# Tuning a minibinder against a DUF5591 domain-containing protein

The target was a DUF5591 domain-containing protein.

Target sequence: MQCPPLYGERIIKREGEDPFKHPVVRKWYEILLNEWKSIKPYAVLLPCTSIKPYHLSRTHKLAYAIMRGFEEKVQFYSVSEPMLLVPREYEDCYPFNSYDYPPSMMTKEERVEFVELLAKVLINVRNMHTHIIGILPKHHYSVVKEASEIAGVNINLYPYGRLPFKTISEVLNNLKEMMKARHT

Starting binder: MSRLTEEEREEVRKVLKEGDGPAFELKDIADFQADEFTEEDRAFIKDEADEYLDTPEGIKTRIKYGRR

This is the structural model for those sequences.
């Protein structure tokens, strides 16, 4: 396992500090924008979950079970405030495995900053991946949609209202069928 | 704002039968996406999750995730 060189002993929390200005978070932005690479042709954006690491969540377990056998072709990312995108490979790493940022606490000013930073990340994602989809609750859908418009990046977005499970199943099974047709 | 369908309610029950972290995940979804749920459906999700969390297995899950 190769974690990015991010070190700390304290859980990064929205309450009591500005997580967008946290030194570890700012270093992560530099790594994400300048160093993160993926050779996988497909990208799937999932929501972050309160369960950390994300792969223990039912939401992520379902996605991975459906895409079993396609791991070499699909790069998973979690959409995260304040972390922007977290590659699946780093879910067990500090600070991604422990931070606490309730989405309901995001201010209007924080949202503007998040969207602007995410737009820069999405340019890189488009350059690494030929197909990008997102399966997201409304609030993550909203920020990703806006960021993608600013960036000029085409993302196939599938918002869900309440529970993710039916939407994840339908969208990822369709993606799997498309991948079979294109690579056979 | 519509109520959870019976299909959605049954899905909540199925997820909670699996145990482990999903009980907290569902409670947190109900809180983070509160505008998507009626107050009655948020209570349903929380009550079902707490029913699991009050079992001996649920207590182990609370310890595992450092939560109540």
């Amino acid at each position: 396992m190769q974690c990015p060189p991010l070190y700390g002993e304290r859980i990064i929390k929205r309450e009591g500090e500005d997580p967008f200005k946290h030194p570890v978070v700012r270093k992560w932005y530099e790594i994400l924008l300048n160093e993160w690479k993926s050779i996988k042709p497909y990208a799937v954006l999932l929501p972050c979950t309160s369960i950390k690491p994300y792969h223990l969540s039912r939401t992520h377990k379902l996605a991975y079970a459906i895409m079993r056998g396609f791991e070499e072709k699909v790069q998973f990312y979690s959409v995260s405030e304040p972390m922007l995108l977290v590659p699946r490979e780093y879910e067990d790493c500090y600070p991604f495995n422990s931070y606490d940022y309730p989405p309901s606490m995001m201010t209007k000013e924080e949202r503007v900053e998040f969207v602007e930073l995410l737009a820069k990340v999405l340019i890189n994602v488009r350059n690494m991946h030929t197909h990008i989809i997102g399966i997201l609750p409304k609030h993550h859908y909203s920020v990703v949609k806006e960021a993608s418009e600013i960036a000029g990046v085409n993302i196939n977005l599938y918002p869900y209202g309440r529970l993710p499970f039916k939407t994840i199943s339908e969208v990822l099974n369709n993606l799997k069928e498309m991948m079979k047709a294109r690579h056979t | 704002m519509s109520r959870l369908t019976e299909e959605e309610r049954e899905e909540v029950r199925k997820v909670l039968k699996e145990g482990d972290g999903p009980a907290f995940e569902l409670k947190d979804i109900a809180d983070f996406q509160a505008d998507e749920f009626t107050e009655e459906d948020r209570a349903f999700i929380k009550d079902e999750a707490d029913e699991y969390l009050d079992t001996p297995e649920g207590i182990k899950t609370r310890i595992k995730y450092g939560r109540r």

All structures and binding outcomes here were computed, and none were measured.

## Step 1: R67E

R67E gave a much worse predicted binder. The binder's R67, in a loop, had only grazed target S50, yet with glutamate there the complex could not be modelled with confidence. Reversing the charge may have been responsible, but so slight a contact did not explain the loss.

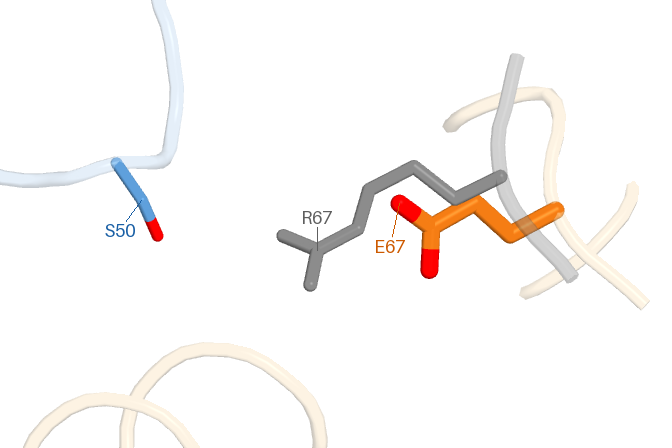
R67E beside target S50, with the old side chain in gray, the new one in orange and target residues in blue. In every panel, a dashed line is a polar contact in that particular model; the discussion ignores those that don't recur across predictions.

## Step 2: V15N and D28F

The predicted outcome of V15N with D28F was a large loss in engagement. In helix 1, N15 kept valine's packing against target R58 and F165 and added a hydrogen bond to R58. In helix 2, F28 lay against target S50 and P103 but could not make aspartate's hydrogen bond to S50. Binder E18 also lost its salt bridge to target R58. The lost polar contacts may have outweighed the gains, though neither mutation was tested alone.

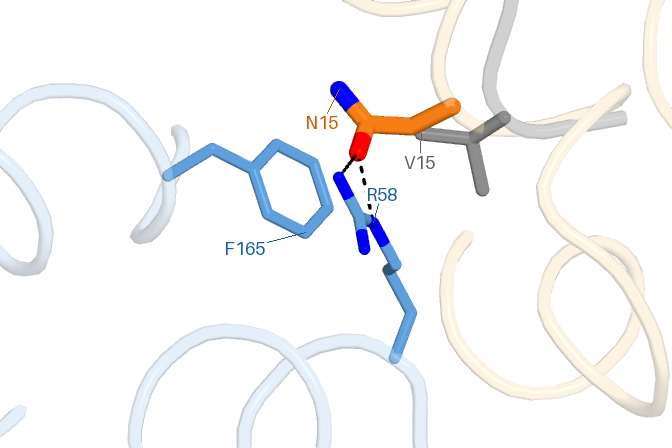
V15N with target R58 and F165.

## Step 3: F37L and T61V

With F37L and T61V, the binder's predicted hold tightened. Loop residue 37 packed against target R162 as either phenylalanine or leucine, while binder position 61, in helix 4, made no steady contact before or after. Binder E8 and V12 now met target L163, and binder I29 met target P164, although binder L4 and P22 drew back. I suspect the binder settled better onto this hydrophobic stretch, but the credit could not be divided. Both mutations were carried into the running best.

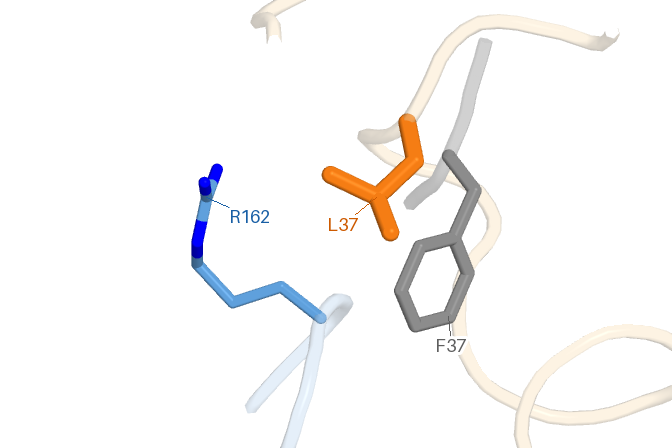
F37L at target R162, with the earlier binder superposed on the new pose.

## Step 4: L26F and L37Q

The L26F and L37Q changes seemed to hurt predicted binding badly. L26, in helix 2, had rested on target F165, and L37 on target R162. The variant had no reliable pose. A bulkier ring might have crowded F165, or the polar glutamine might have packed poorly against R162.

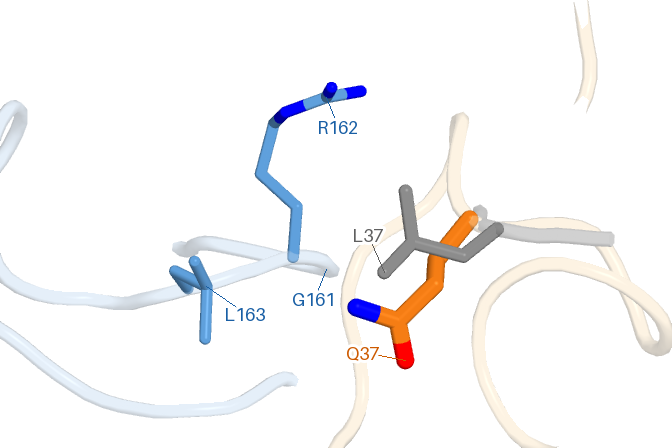
L37Q near target G161, R162 and L163, with the variant superposed on the earlier pose.

## Step 5: A34F and T55S

A34F with T55S made a far worse predicted binder. Both sat in loops, where A34 had packed on target R162 and T55 had no lasting contact. No convincing complex emerged. Replacing a methyl with a benzyl group right at the interface was the likelier cause, though T55S could have contributed.

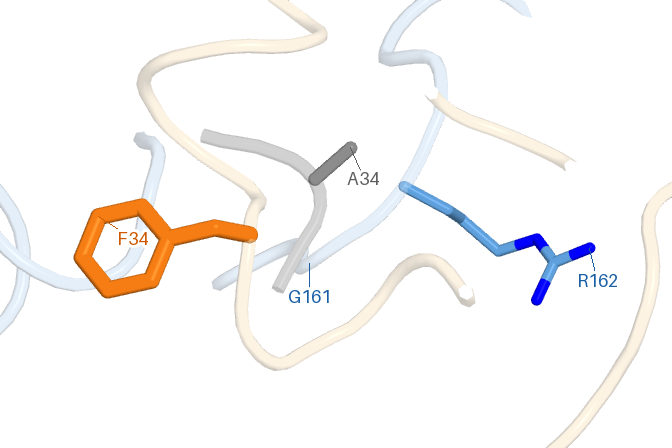
A34F near target G161 and R162, with the variant superposed on the earlier pose.

## Step 6: E25D and F32Y

For E25D with F32Y, the computed outcome was a loss of engagement. From helix 2, E25 had hydrogen-bonded to the backbone of target R58 and T59, and to the T59 side chain. D25 kept the R58 bond and touched target I51, but lost its bonds to T59, probably because aspartate is one methylene shorter. In the same helix, F32 had only brushed target S104, whereas Y32 packed on target P103. The effects of the two mutations were not separated.

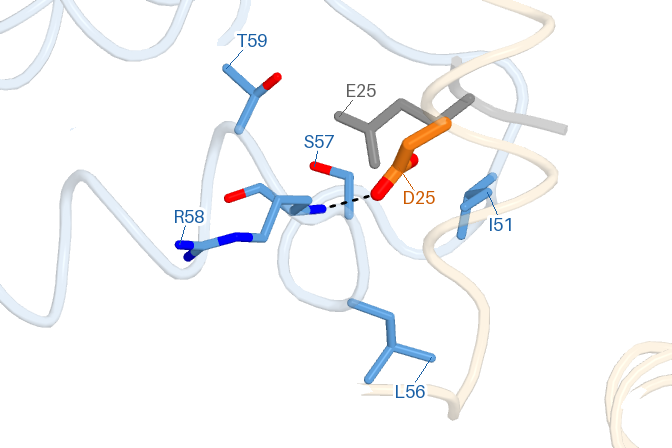
E25D among target I51, L56, S57, R58 and T59.

## Step 7: D35A

With D35A, the modelled hold loosened sharply. This loop aspartate had packed against target K138, formed a salt bridge with it, and made a main-chain hydrogen bond to target G161. Alanine kept none of these. Since even the backbone bond went, the charge pair probably helped hold the loop in place.

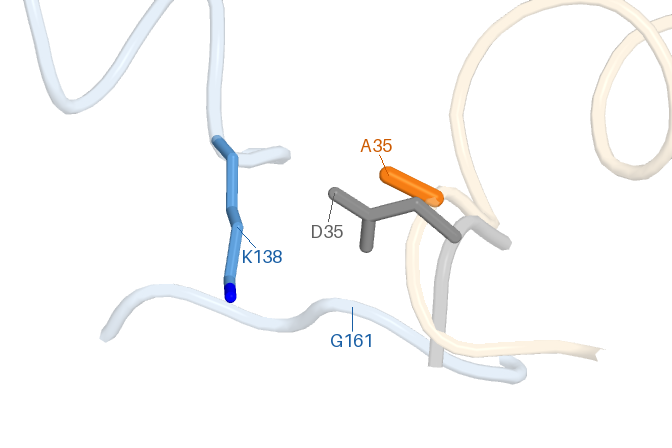
D35A with target K138 and G161.

## Step 8: S2A and E11R

S2A with E11R appeared to hurt predicted binding severely. S2, in the N-terminal loop, had hydrogen-bonded to target R162, and E11, in helix 1, had packed on target F165. The variant could not be placed with confidence. Alanine removed the hydroxyl and arginine brought positive charge toward an already basic surface, so either could have mattered.

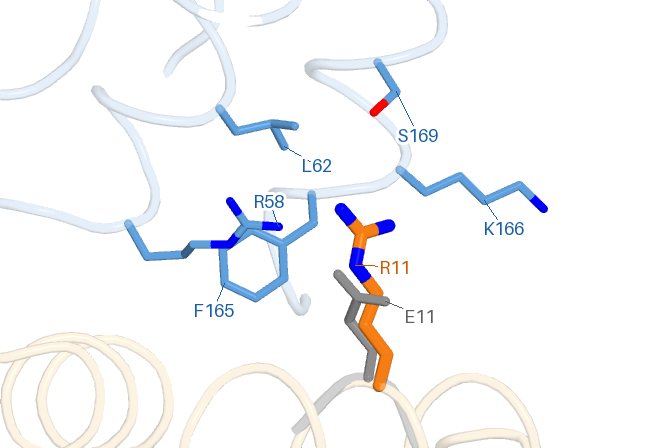
E11R near target R58, L62, F165, K166 and S169, with the variant superposed on the earlier pose.

## Step 9: E36L

E36L produced a much worse binder in the prediction. Like its loop neighbor D35, E36 had formed a salt bridge with target K138 and a backbone hydrogen bond with target G161, and it packed against both. Leucine left the pose uncertain, plausibly because it offered the lysine no countercharge.

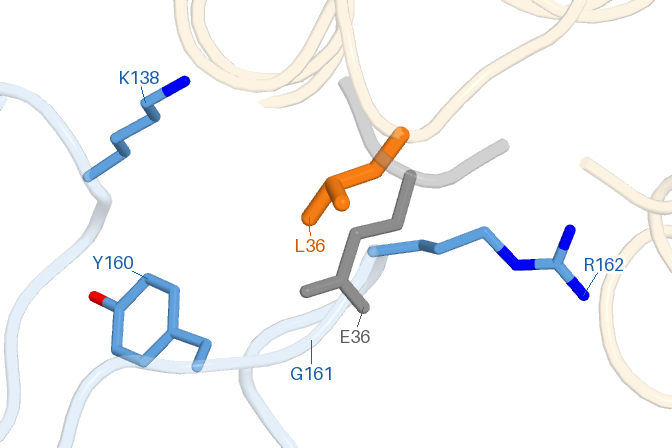
E36L beside target K138, Y160, G161 and R162.

## Step 10: Q33N

The predicted outcome of Q33N was poorer engagement. Q33, in helix 2, had packed on target P137. Asparagine kept that contact and added hydrogen bonds to the backbone of target K138, G161 and R162. However, binder D35 lost its backbone bond to G161, and binder S2 and A34 lost their contacts with R162. The shorter amide may have made its new bonds at the expense of the adjoining loop.

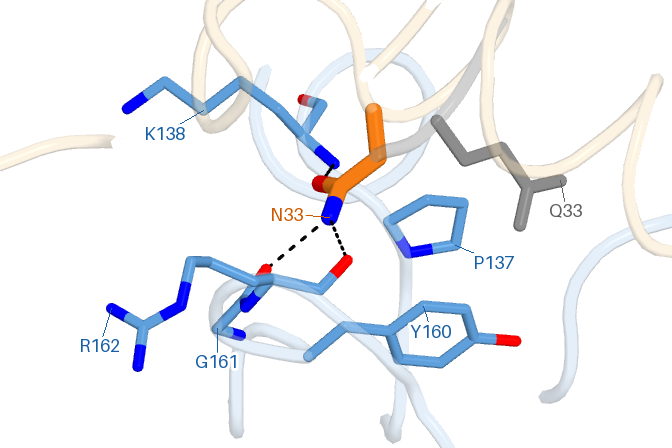
Q33N among target P137, K138, Y160, G161 and R162.

## Step 11: Q33W and A34H

With Q33W and A34H, the predicted grip weakened greatly. Q33 had lain against target P137 and A34 against target R162, and with rings at both positions no dependable pose was found. Crowding would fit this result and the earlier A34F variant, but each included a second mutation.

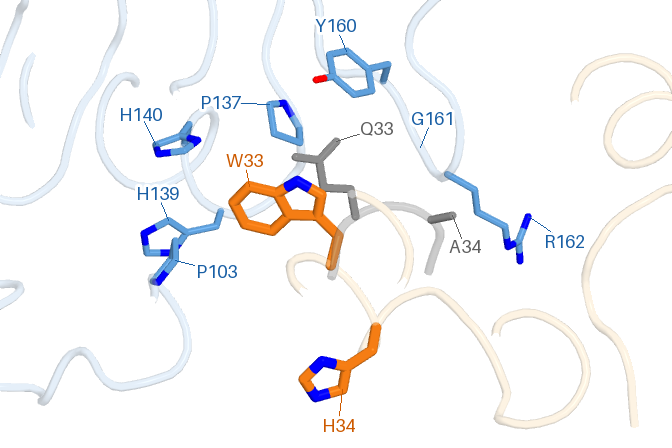
Q33W and A34H near target P103, P137, H139, H140, Y160, G161 and R162.

## Step 12: E36Y

The E36Y change seemed to do great harm to predicted binding. Tyrosine replaced the loop glutamate that had paired with target K138, and the docking became unreliable. An aliphatic and an aromatic replacement had now fared alike, suggesting that the position needed its negative charge.

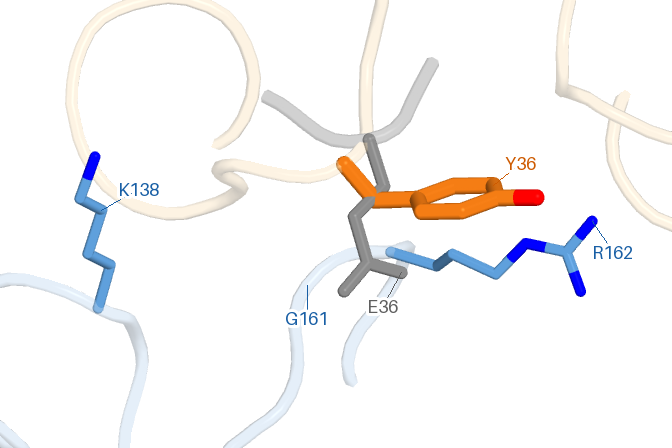
E36Y beside target K138, G161 and R162.

## Step 13: P22N

P22N gave a much better predicted binder. In helix 2, proline had only skimmed target R58, whereas asparagine packed against it. Binder Q33 gained a hydrogen bond to target Y160, and binder R67 gained one to the backbone of target S50, although binder K14 came close to the like-charged R58. Removing proline's backbone constraint may have let the helix seat better, since the local contact alone seemed too modest to explain the gain. P22N joined the running best.

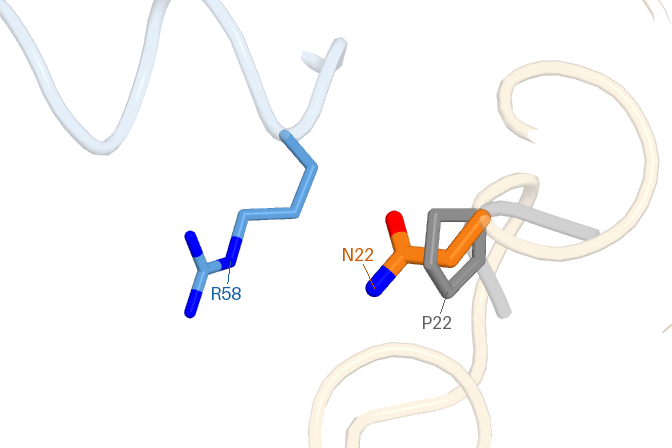
P22N beside target R58.

## Step 14: E25F and Q33N

The modelled result of E25F with Q33N was a loss. F25 packed broadly across target R58, T59, L163, P164 and F165, but gave up all of glutamate's hydrogen bonds. N33 traded the bond to target Y160 for one to the backbone of target K138. Q33N had already been unfavorable alone, so the loss could not be pinned on E25F, but the added hydrophobic contact did not rescue the pair.

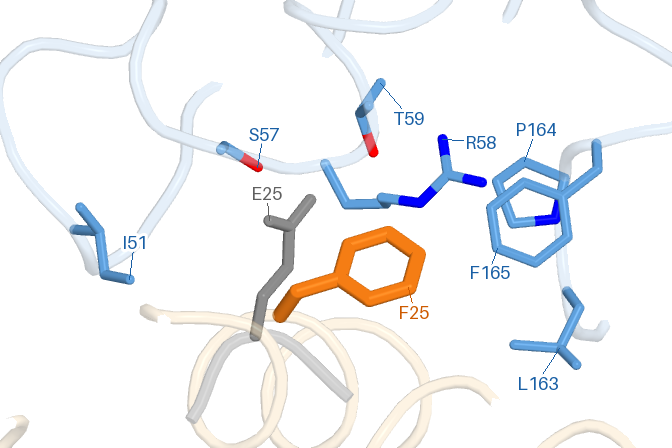
E25F among target I51, S57, R58, T59, L163, P164 and F165.

## Step 15: V15M

With V15M, the predicted hold was essentially unchanged. Methionine packed from helix 1 against target R58 and F165, as valine had. Binder E11 gained a salt bridge to R58, while binder V12 and L26 lost their packing on target L163 and F165, respectively. These shifts may have cancelled out, and the running best kept valine.

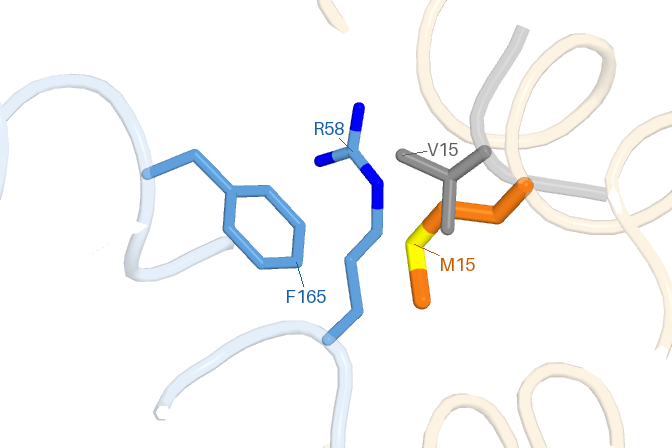
V15M with target R58 and F165.

## Step 16: L4I

The L4I change appeared to do little to predicted binding. In the N-terminal loop, leucine had lightly touched target R162 and L163, and isoleucine just reached R162. Exchanging isomers at so marginal a contact presumably changed little, and leucine stayed.

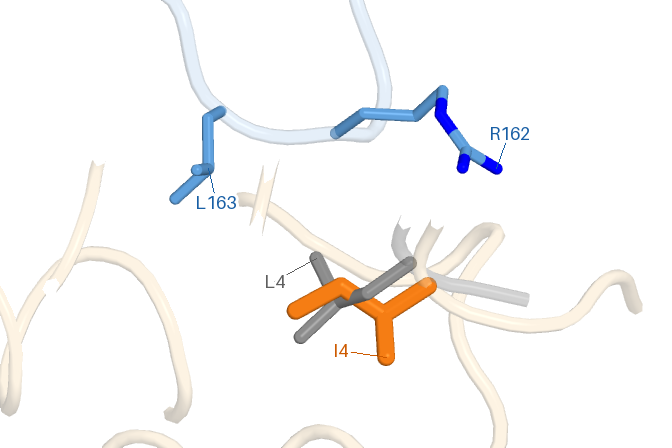
L4I near target R162 and L163.

## Step 17: Y65F

Y65F brought no real change in predicted binding. Y65, in helix 4, had packed on target I51, which phenylalanine only grazed. The hydroxyl had made no hydrogen bond to the target, which probably made it dispensable. The running best kept tyrosine.

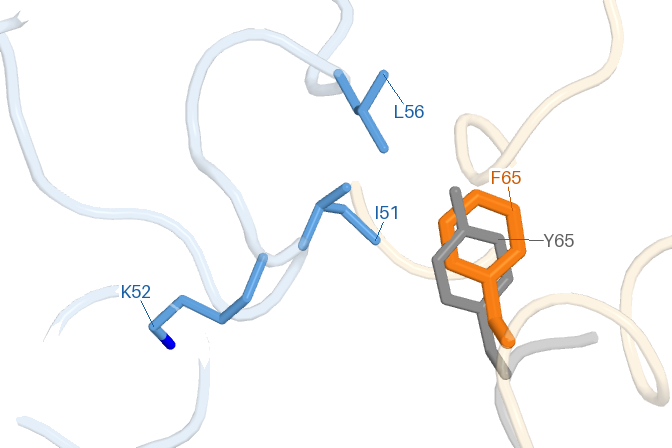
Y65F near target I51, K52 and L56.

## The best design

The best design came from step 13 and carried P22N, F37L and T61V. It was predicted to bind far better than the starting design, with a confidently modelled interface.

Final binder: MSRLTEEEREEVRKVLKEGDGNAFELKDIADFQADELTEEDRAFIKDEADEYLDTPEGIKVRIKYGRR

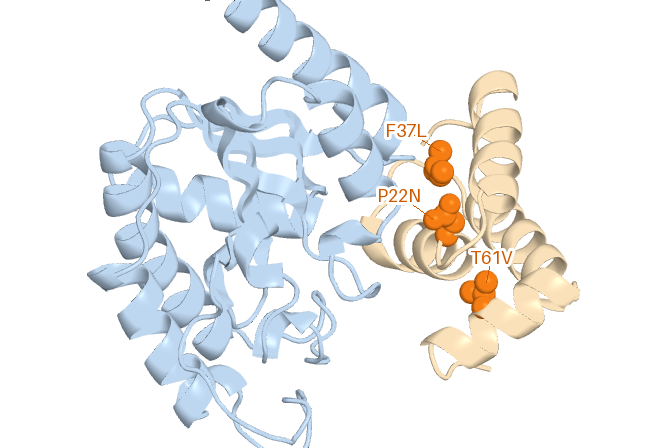
The final complex, with the target in pale blue, the binder in pale orange and side chains that differ from the start as orange spheres.

## What the target wants

The predictions favored acidic side chains facing the target's basic residues. Single mutations argued most clearly for keeping binder D35 and E36 in the loop by target K138 and G161, although only D35 retained its salt bridge in the final model. Binder E8 and E18 paired with target R162 and R58. At binder position 25, glutamate's hydrogen bonds to target R58 and T59 also seemed worth keeping, though that evidence came from paired mutations.

Between these polar contacts, the models favored moderately sized nonpolar side chains: binder V12, V15, L26 and I29 against target L163, P164 and F165, and binder A34 and L37 against target R162. Asparagine was strongly preferred to proline at binder position 22, and glutamine to asparagine at 33. Conservative swaps at binder positions 4, 15 and 65 were tolerated.

The predictions argued against neutralizing binder positions 35 or 36, reversing the charge at 67 and, less certainly, putting rings at 33 and 34. Extra hydrogen bonds or packing at one residue did not ensure better predicted binding when other contacts were lost.